# A nanobody against an archaeal RelE/ParE family toxin

Target, a type II toxin-antitoxin system RelE/ParE family toxin: MIFPIDLLRAARKELNKLDRKNAENILNHLAEIKLDPFRPRPGMNIDKVEGNRKPPAYRLRIGRLRIEYLVIEDEGKIVVFRIFMKKRSSDCR

Starting nanobody (VHH): QVQLQESGGGLVQAGGSLRLSCAASGSIISNYFVGWYRQAPGKLRELVAAIFPDGGTKYADSVKGRFTISRDNAKNTVYLQMNSLKAEDTAVYYCNAWRVTPERVYDYWGQGTQVTVSS

The site lay on a largely helical face of the toxin, where hydrophobic residues such as L27, L30 and L35 sat among charged ones such as R12, E32 and K34. Both chains are numbered sequentially, without an antibody numbering scheme.

All structures and binding effects described here were computed rather than measured. Each design was built on the best one so far, called the reference. The starting nanobody was the first reference, and it could not be placed on the toxin with confidence.

## CDR2 and the far side of CDR3

The first design combined F to Y at position 52 and K to Y at position 58, both in CDR2, with V to E at position 105 in CDR3. It was predicted to bind worse than the reference. The mutations added a hydroxyl, removed a positive charge and introduced a negative one, but the binding mode stayed uncertain and none could be singled out.

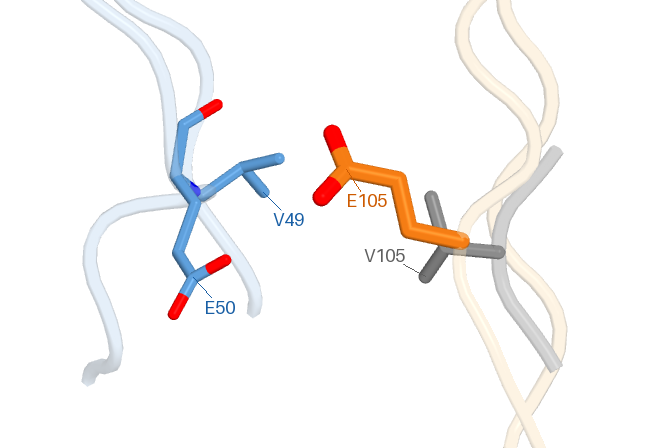
V to E at position 105 near target V49 and E50, with the earlier binder laid onto the new pose, the old side chain gray, the new one orange and target residues blue. In every panel, a dashed line is a polar contact in that particular model; only those that persist from model to model count as bonds in the text.

On its own, K to Y at position 58 was likely detrimental to binding, according to the prediction. An aromatic ring replaced a flexible, charged chain, but neither had dependable contacts to explain the difference.

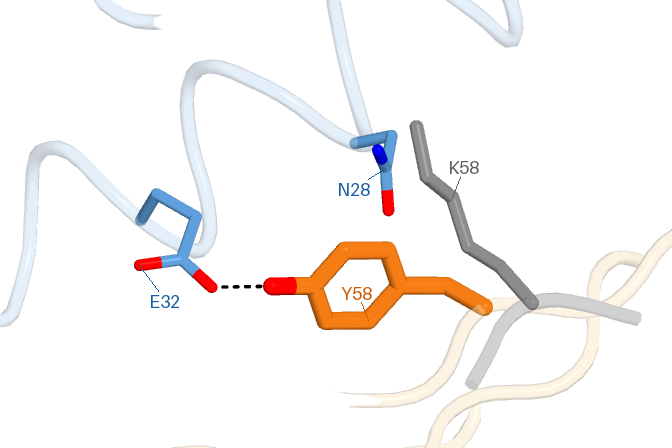
K to Y at position 58, with target N28 and E32.

E to P at position 103, in CDR3, appeared to harm computed binding. Proline removes a charge and restricts the backbone, and with the placement still unresolved, either could have mattered.

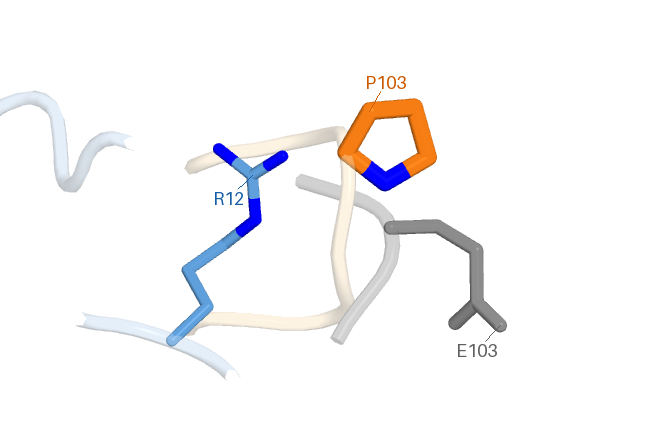
E to P at position 103, with target R12.

The binder bearing V to L at position 105 was expected to hold the toxin less well than the reference. Leucine is hydrophobic like valine, but longer and branched farther from the backbone. No trustworthy complex showed how it fitted.

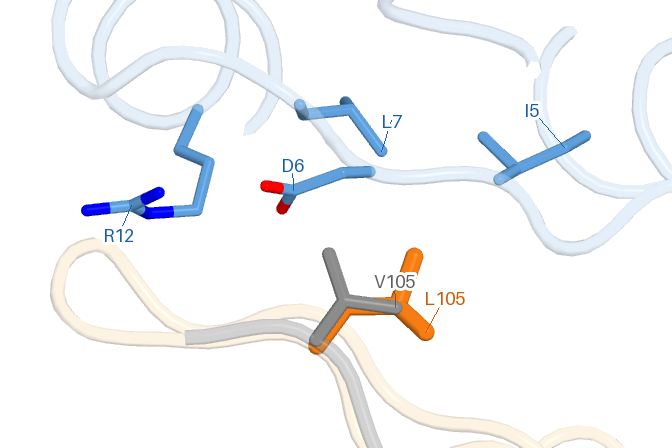
V to L at position 105, with target I5, D6, L7 and R12.

Another design joined F to W at position 52, D to Y at position 54 and D to W at position 107, and its predicted binding fell below the reference. Added aromatic surface and the removal of two negative charges across CDR2 and CDR3 did not settle the binding mode.

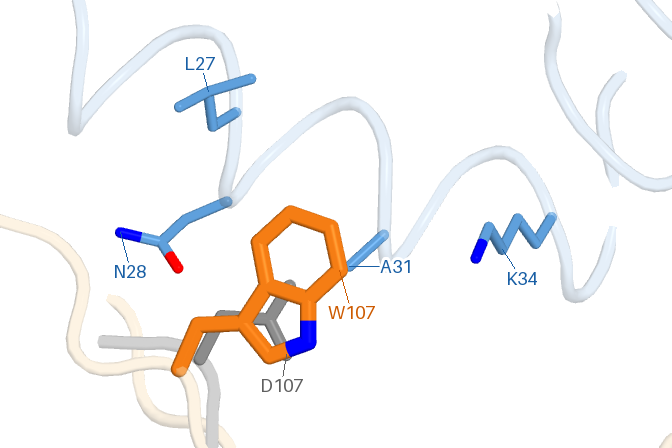
D to W at position 107 near target L27, N28, A31 and K34, with the earlier binder laid onto the new pose.

V to R at position 105 was predicted to be unfavorable. A long, positive side chain replaced a compact, nonpolar one, again without reliable contacts to interpret.

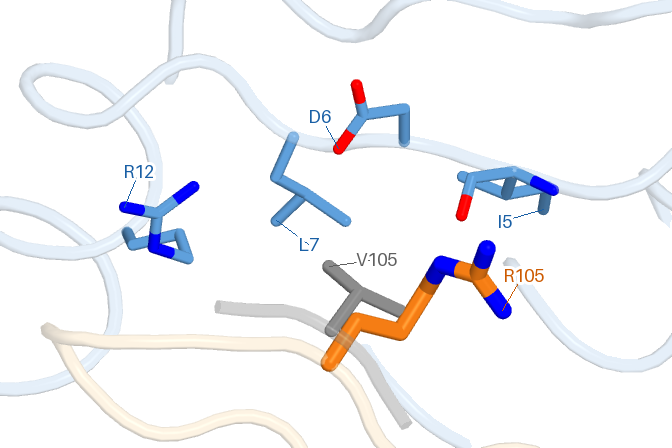
V to R at position 105, with target I5, D6, L7 and R12.

V to T at position 105 appeared inconsequential for modelled binding, and valine was kept. Threonine has nearly the shape of valine, whereas leucine, arginine and glutamate (tried only with other mutations) are longer. This suggested a preference for a small, beta-branched residue, although the placement was doubtful throughout.

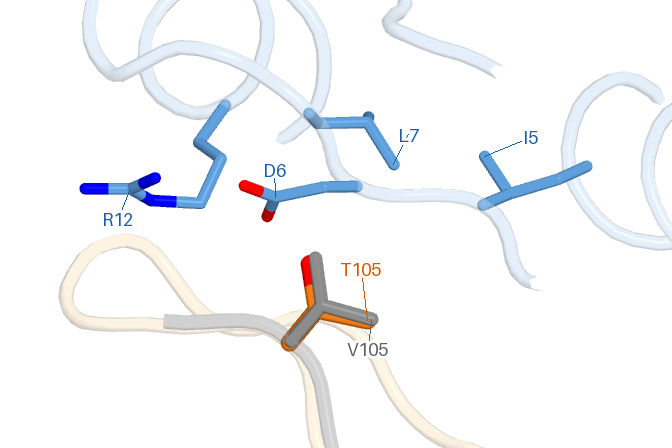
V to T at position 105, with target I5, D6, L7 and R12.

## The tip and base of CDR3

With P to L at position 102, the binder was predicted to grip the toxin better, and this design became the reference. A credible complex emerged, in which binder L102 made a backbone hydrogen bond to target R12 and rested against target K13 and N16. Replacing proline frees the backbone, and leucine offers a longer nonpolar side chain. Either may have helped the loop tip settle on the helix.

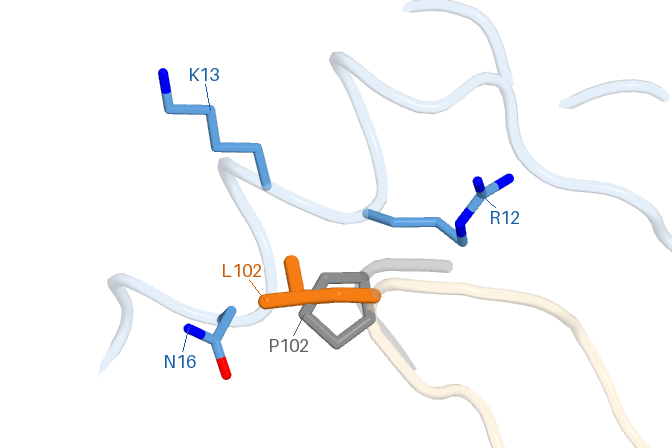
P to L at position 102, with target R12, K13 and N16.

The next design carried W to S at position 98, L to F at position 102 and D to E at position 107. It came out far worse than the reference in the prediction, and its placement became uncertain. In the reference, binder W98 had covered target I5, L27 and L30, binder L102 had lain against the R12 helix, and binder D107 had formed a salt bridge with target K34. Serine gave up a large hydrophobic surface, phenylalanine added bulk and glutamate lengthened the acid, but their effects could not be separated.

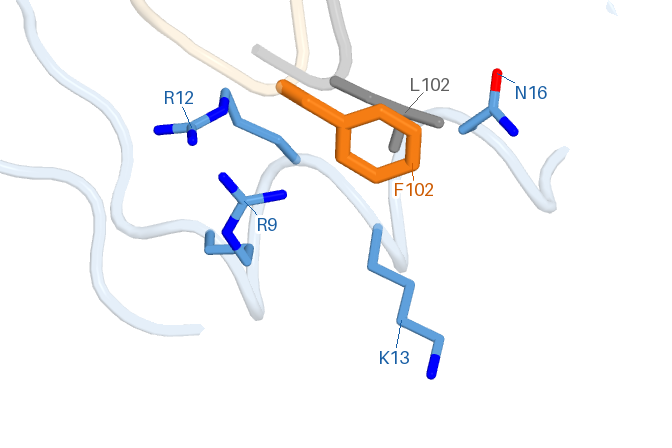
L to F at position 102 near target R9, R12, K13 and N16, with the variant laid onto the earlier pose.

T to K at position 101 was computed to be strongly detrimental. Binder T101 had made a backbone hydrogen bond to target R12, whereas the lysine design had no well-defined binding mode. A positive charge near that arginine, or an altered loop shape, might have been responsible, but a backbone contact alone did not explain the result.

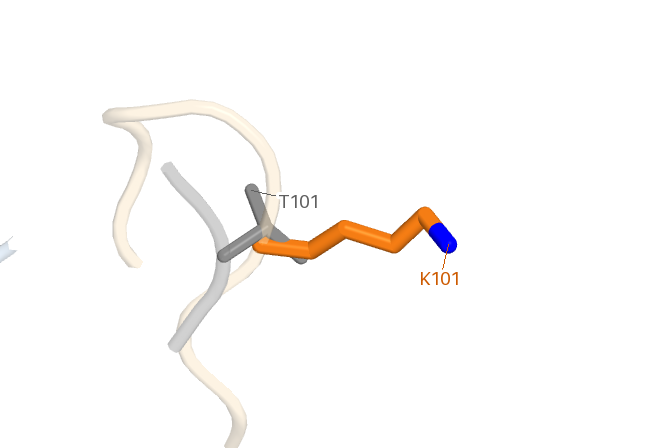
T to K at position 101, with no target residue close enough to be drawn.

## The CDR2 face and neighboring loops

F to L at position 52, G to R at position 56 and K to Y at position 58 together appeared highly beneficial to predicted binding, and this design became the reference. Binder F52 had lain against target E24 and N28, while the smaller L52 only grazed target E32 and L35. Binder G56 had lacked a steady contact, while R56 formed a salt bridge with target E32. At position 58, lysine had touched target N28, and tyrosine now lay against target L35.

The whole binder shifted. Its F33 moved from target L27 to E32, its L47 moved from target E32 to L35, its Y37 left target L35, and its L44 reached target M1. Pairing a charge with the acid and covering the leucine were plausible sources of the gain, but no single mutation could be credited. The tyrosine had been unfavorable alone in the starting nanobody, so its effect probably depended on the accompanying residues.

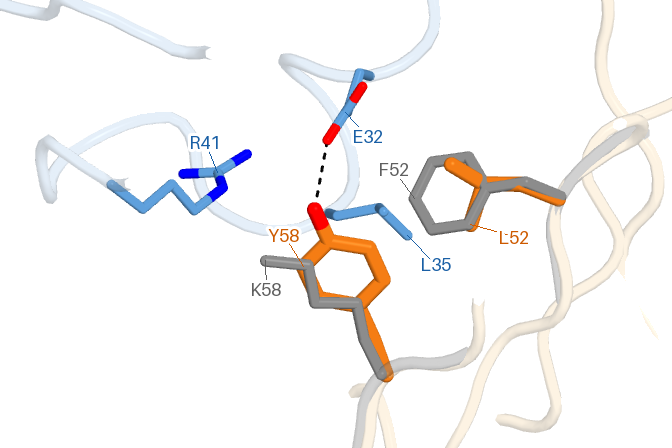
K to Y at position 58 and F to L at position 52 near target E32, L35 and R41, with the earlier binder laid onto the new pose.

A binder bearing L to P at position 52, R to I at position 104 and D to Y at position 107 was expected to bind less well than the reference. Proline lost the leucine's light contact with target E32 and L35, and isoleucine, like the arginine before it, merely brushed target R12. Binder Y107 gave up the salt bridge to target K34, instead lying against target P4, I5 and K34 and hydrogen bonding to the I5 backbone. Binder F33, Y37 and E103 gained contacts too. These gains may not have offset the lost charge pair or a constrained CDR2.

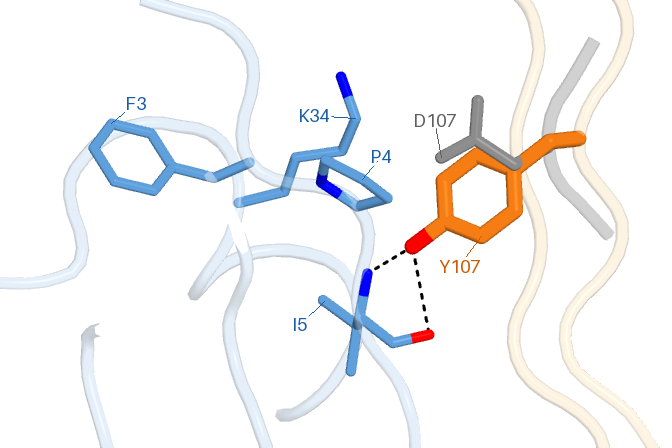
D to Y at position 107, with target F3, P4, I5 and K34.

R to A at position 104 was predicted to be neutral, and the reference stood. Both side chains had only a marginal contact with target R12, so the arginine probably contributed little.

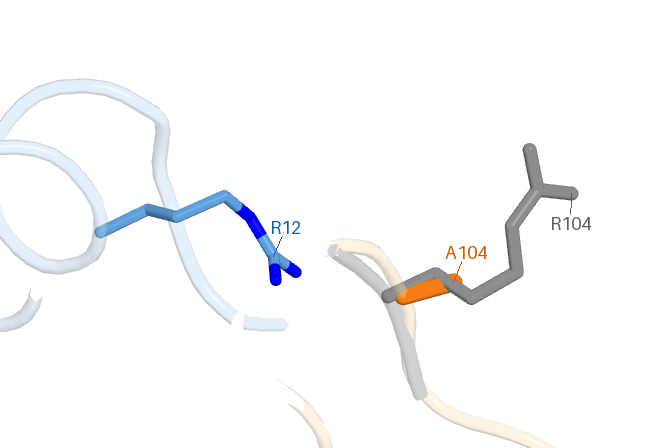
R to A at position 104, with target R12.

W to G at position 98 appeared very damaging to computed binding. Binder W98 had spread over target A31, K34 and L35 and hydrogen bonded to the A31 backbone. With glycine, the complex could no longer be modelled reliably. Together with the earlier serine design, this suggested that the large ring anchored the interface, although glycine may also have loosened the loop.

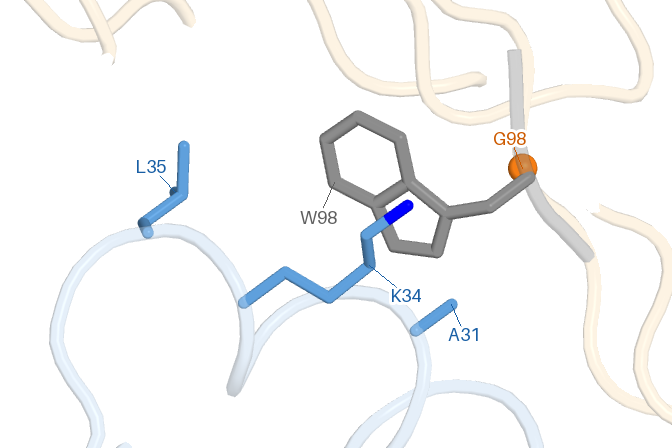
W to G at position 98, with target A31, K34 and L35.

With I to S at position 28, in CDR1, the binder was expected to bind about as well as the reference, which was retained. Neither side chain held a steady contact with the toxin. Binder Y58 lost its contact with target L35 without evident cost.

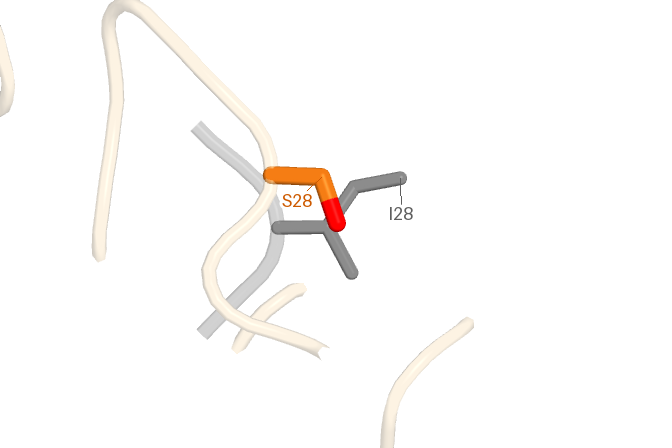
I to S at position 28, with no target residue close enough to be drawn.

L to D at position 52 gave far worse predicted binding than the reference, and the placement turned uncertain. The leucine had only skimmed target E32 and L35, but an aspartate there would put a negative charge beside an acid and a hydrophobic side chain. Repulsion and the cost of shedding water were plausible causes.

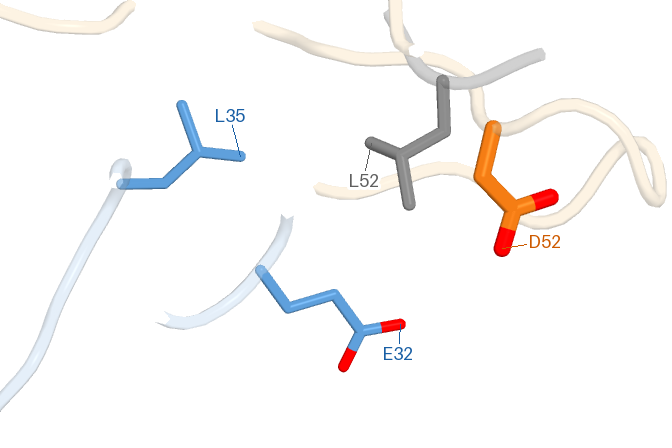
L to D at position 52, with target E32 and L35.

L to I at position 52 was likely neutral, by the prediction, and leucine was kept. Isoleucine made the same light contacts with target E32 and L35. Nonpolar character at this size seemed to matter more than exact branching.

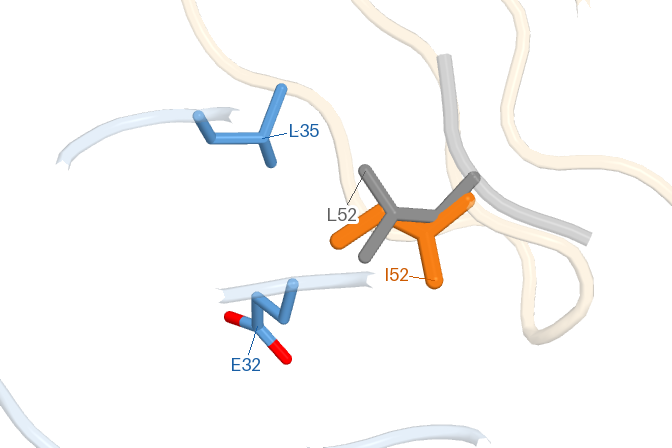
L to I at position 52, with target E32 and L35.

## What the toxin surface favored

The best design carried four mutations: F to L at position 52, G to R at position 56, K to Y at position 58 and P to L at position 102. It was predicted to bind far better than the starting nanobody, and its interface was modelled with moderate confidence.

Final nanobody: QVQLQESGGGLVQAGGSLRLSCAASGSIISNYFVGWYRQAPGKLRELVAAILPDGRTYYADSVKGRFTISRDNAKNTVYLQMNSLKAEDTAVYYCNAWRVTLERVYDYWGQGTQVTVSS

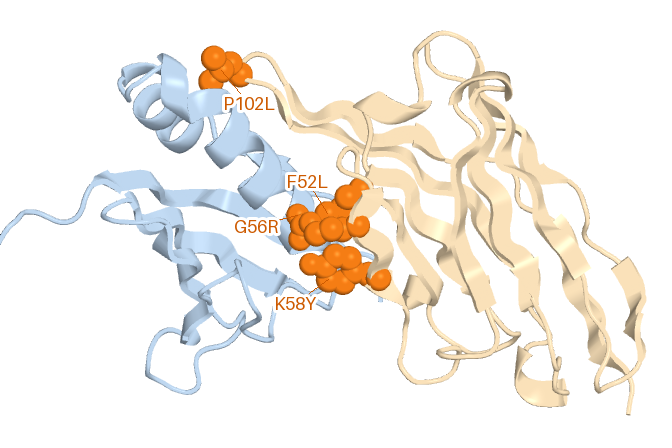
The final complex, with the target pale blue, the binder pale orange and the side chains that differ from the start as orange spheres.

The predictions favored a hydrophobic center flanked by complementary charges. Binder W98 supplied a large aromatic ring over target A31, K34 and L35, supported by binder F33 and V100 on the same helix and by binder L47 and Y58 on target L35. Binder R56 paired with target E32, while binder D107 and N96 engaged target K34, though the individual worth of these contacts was not isolated.

At the CDR3 tip, the models favored threonine at position 101 and leucine at position 102. Both made backbone hydrogen bonds to target R12, and the leucine now lay against target L15 and L27. Position 105, beside target I5, seemed to suit a small, beta-branched residue, and position 52 suited leucine or isoleucine. Framework residues Y37, L44, R45 and W109 extended the interface over target M1 and I2.

Binder positions 28 and 104 tolerated smaller side chains. The predictions argued against removing the ring at position 98, placing an acid at position 52 or lysine at position 101, introducing proline at position 103, and lengthening the side chain at position 105.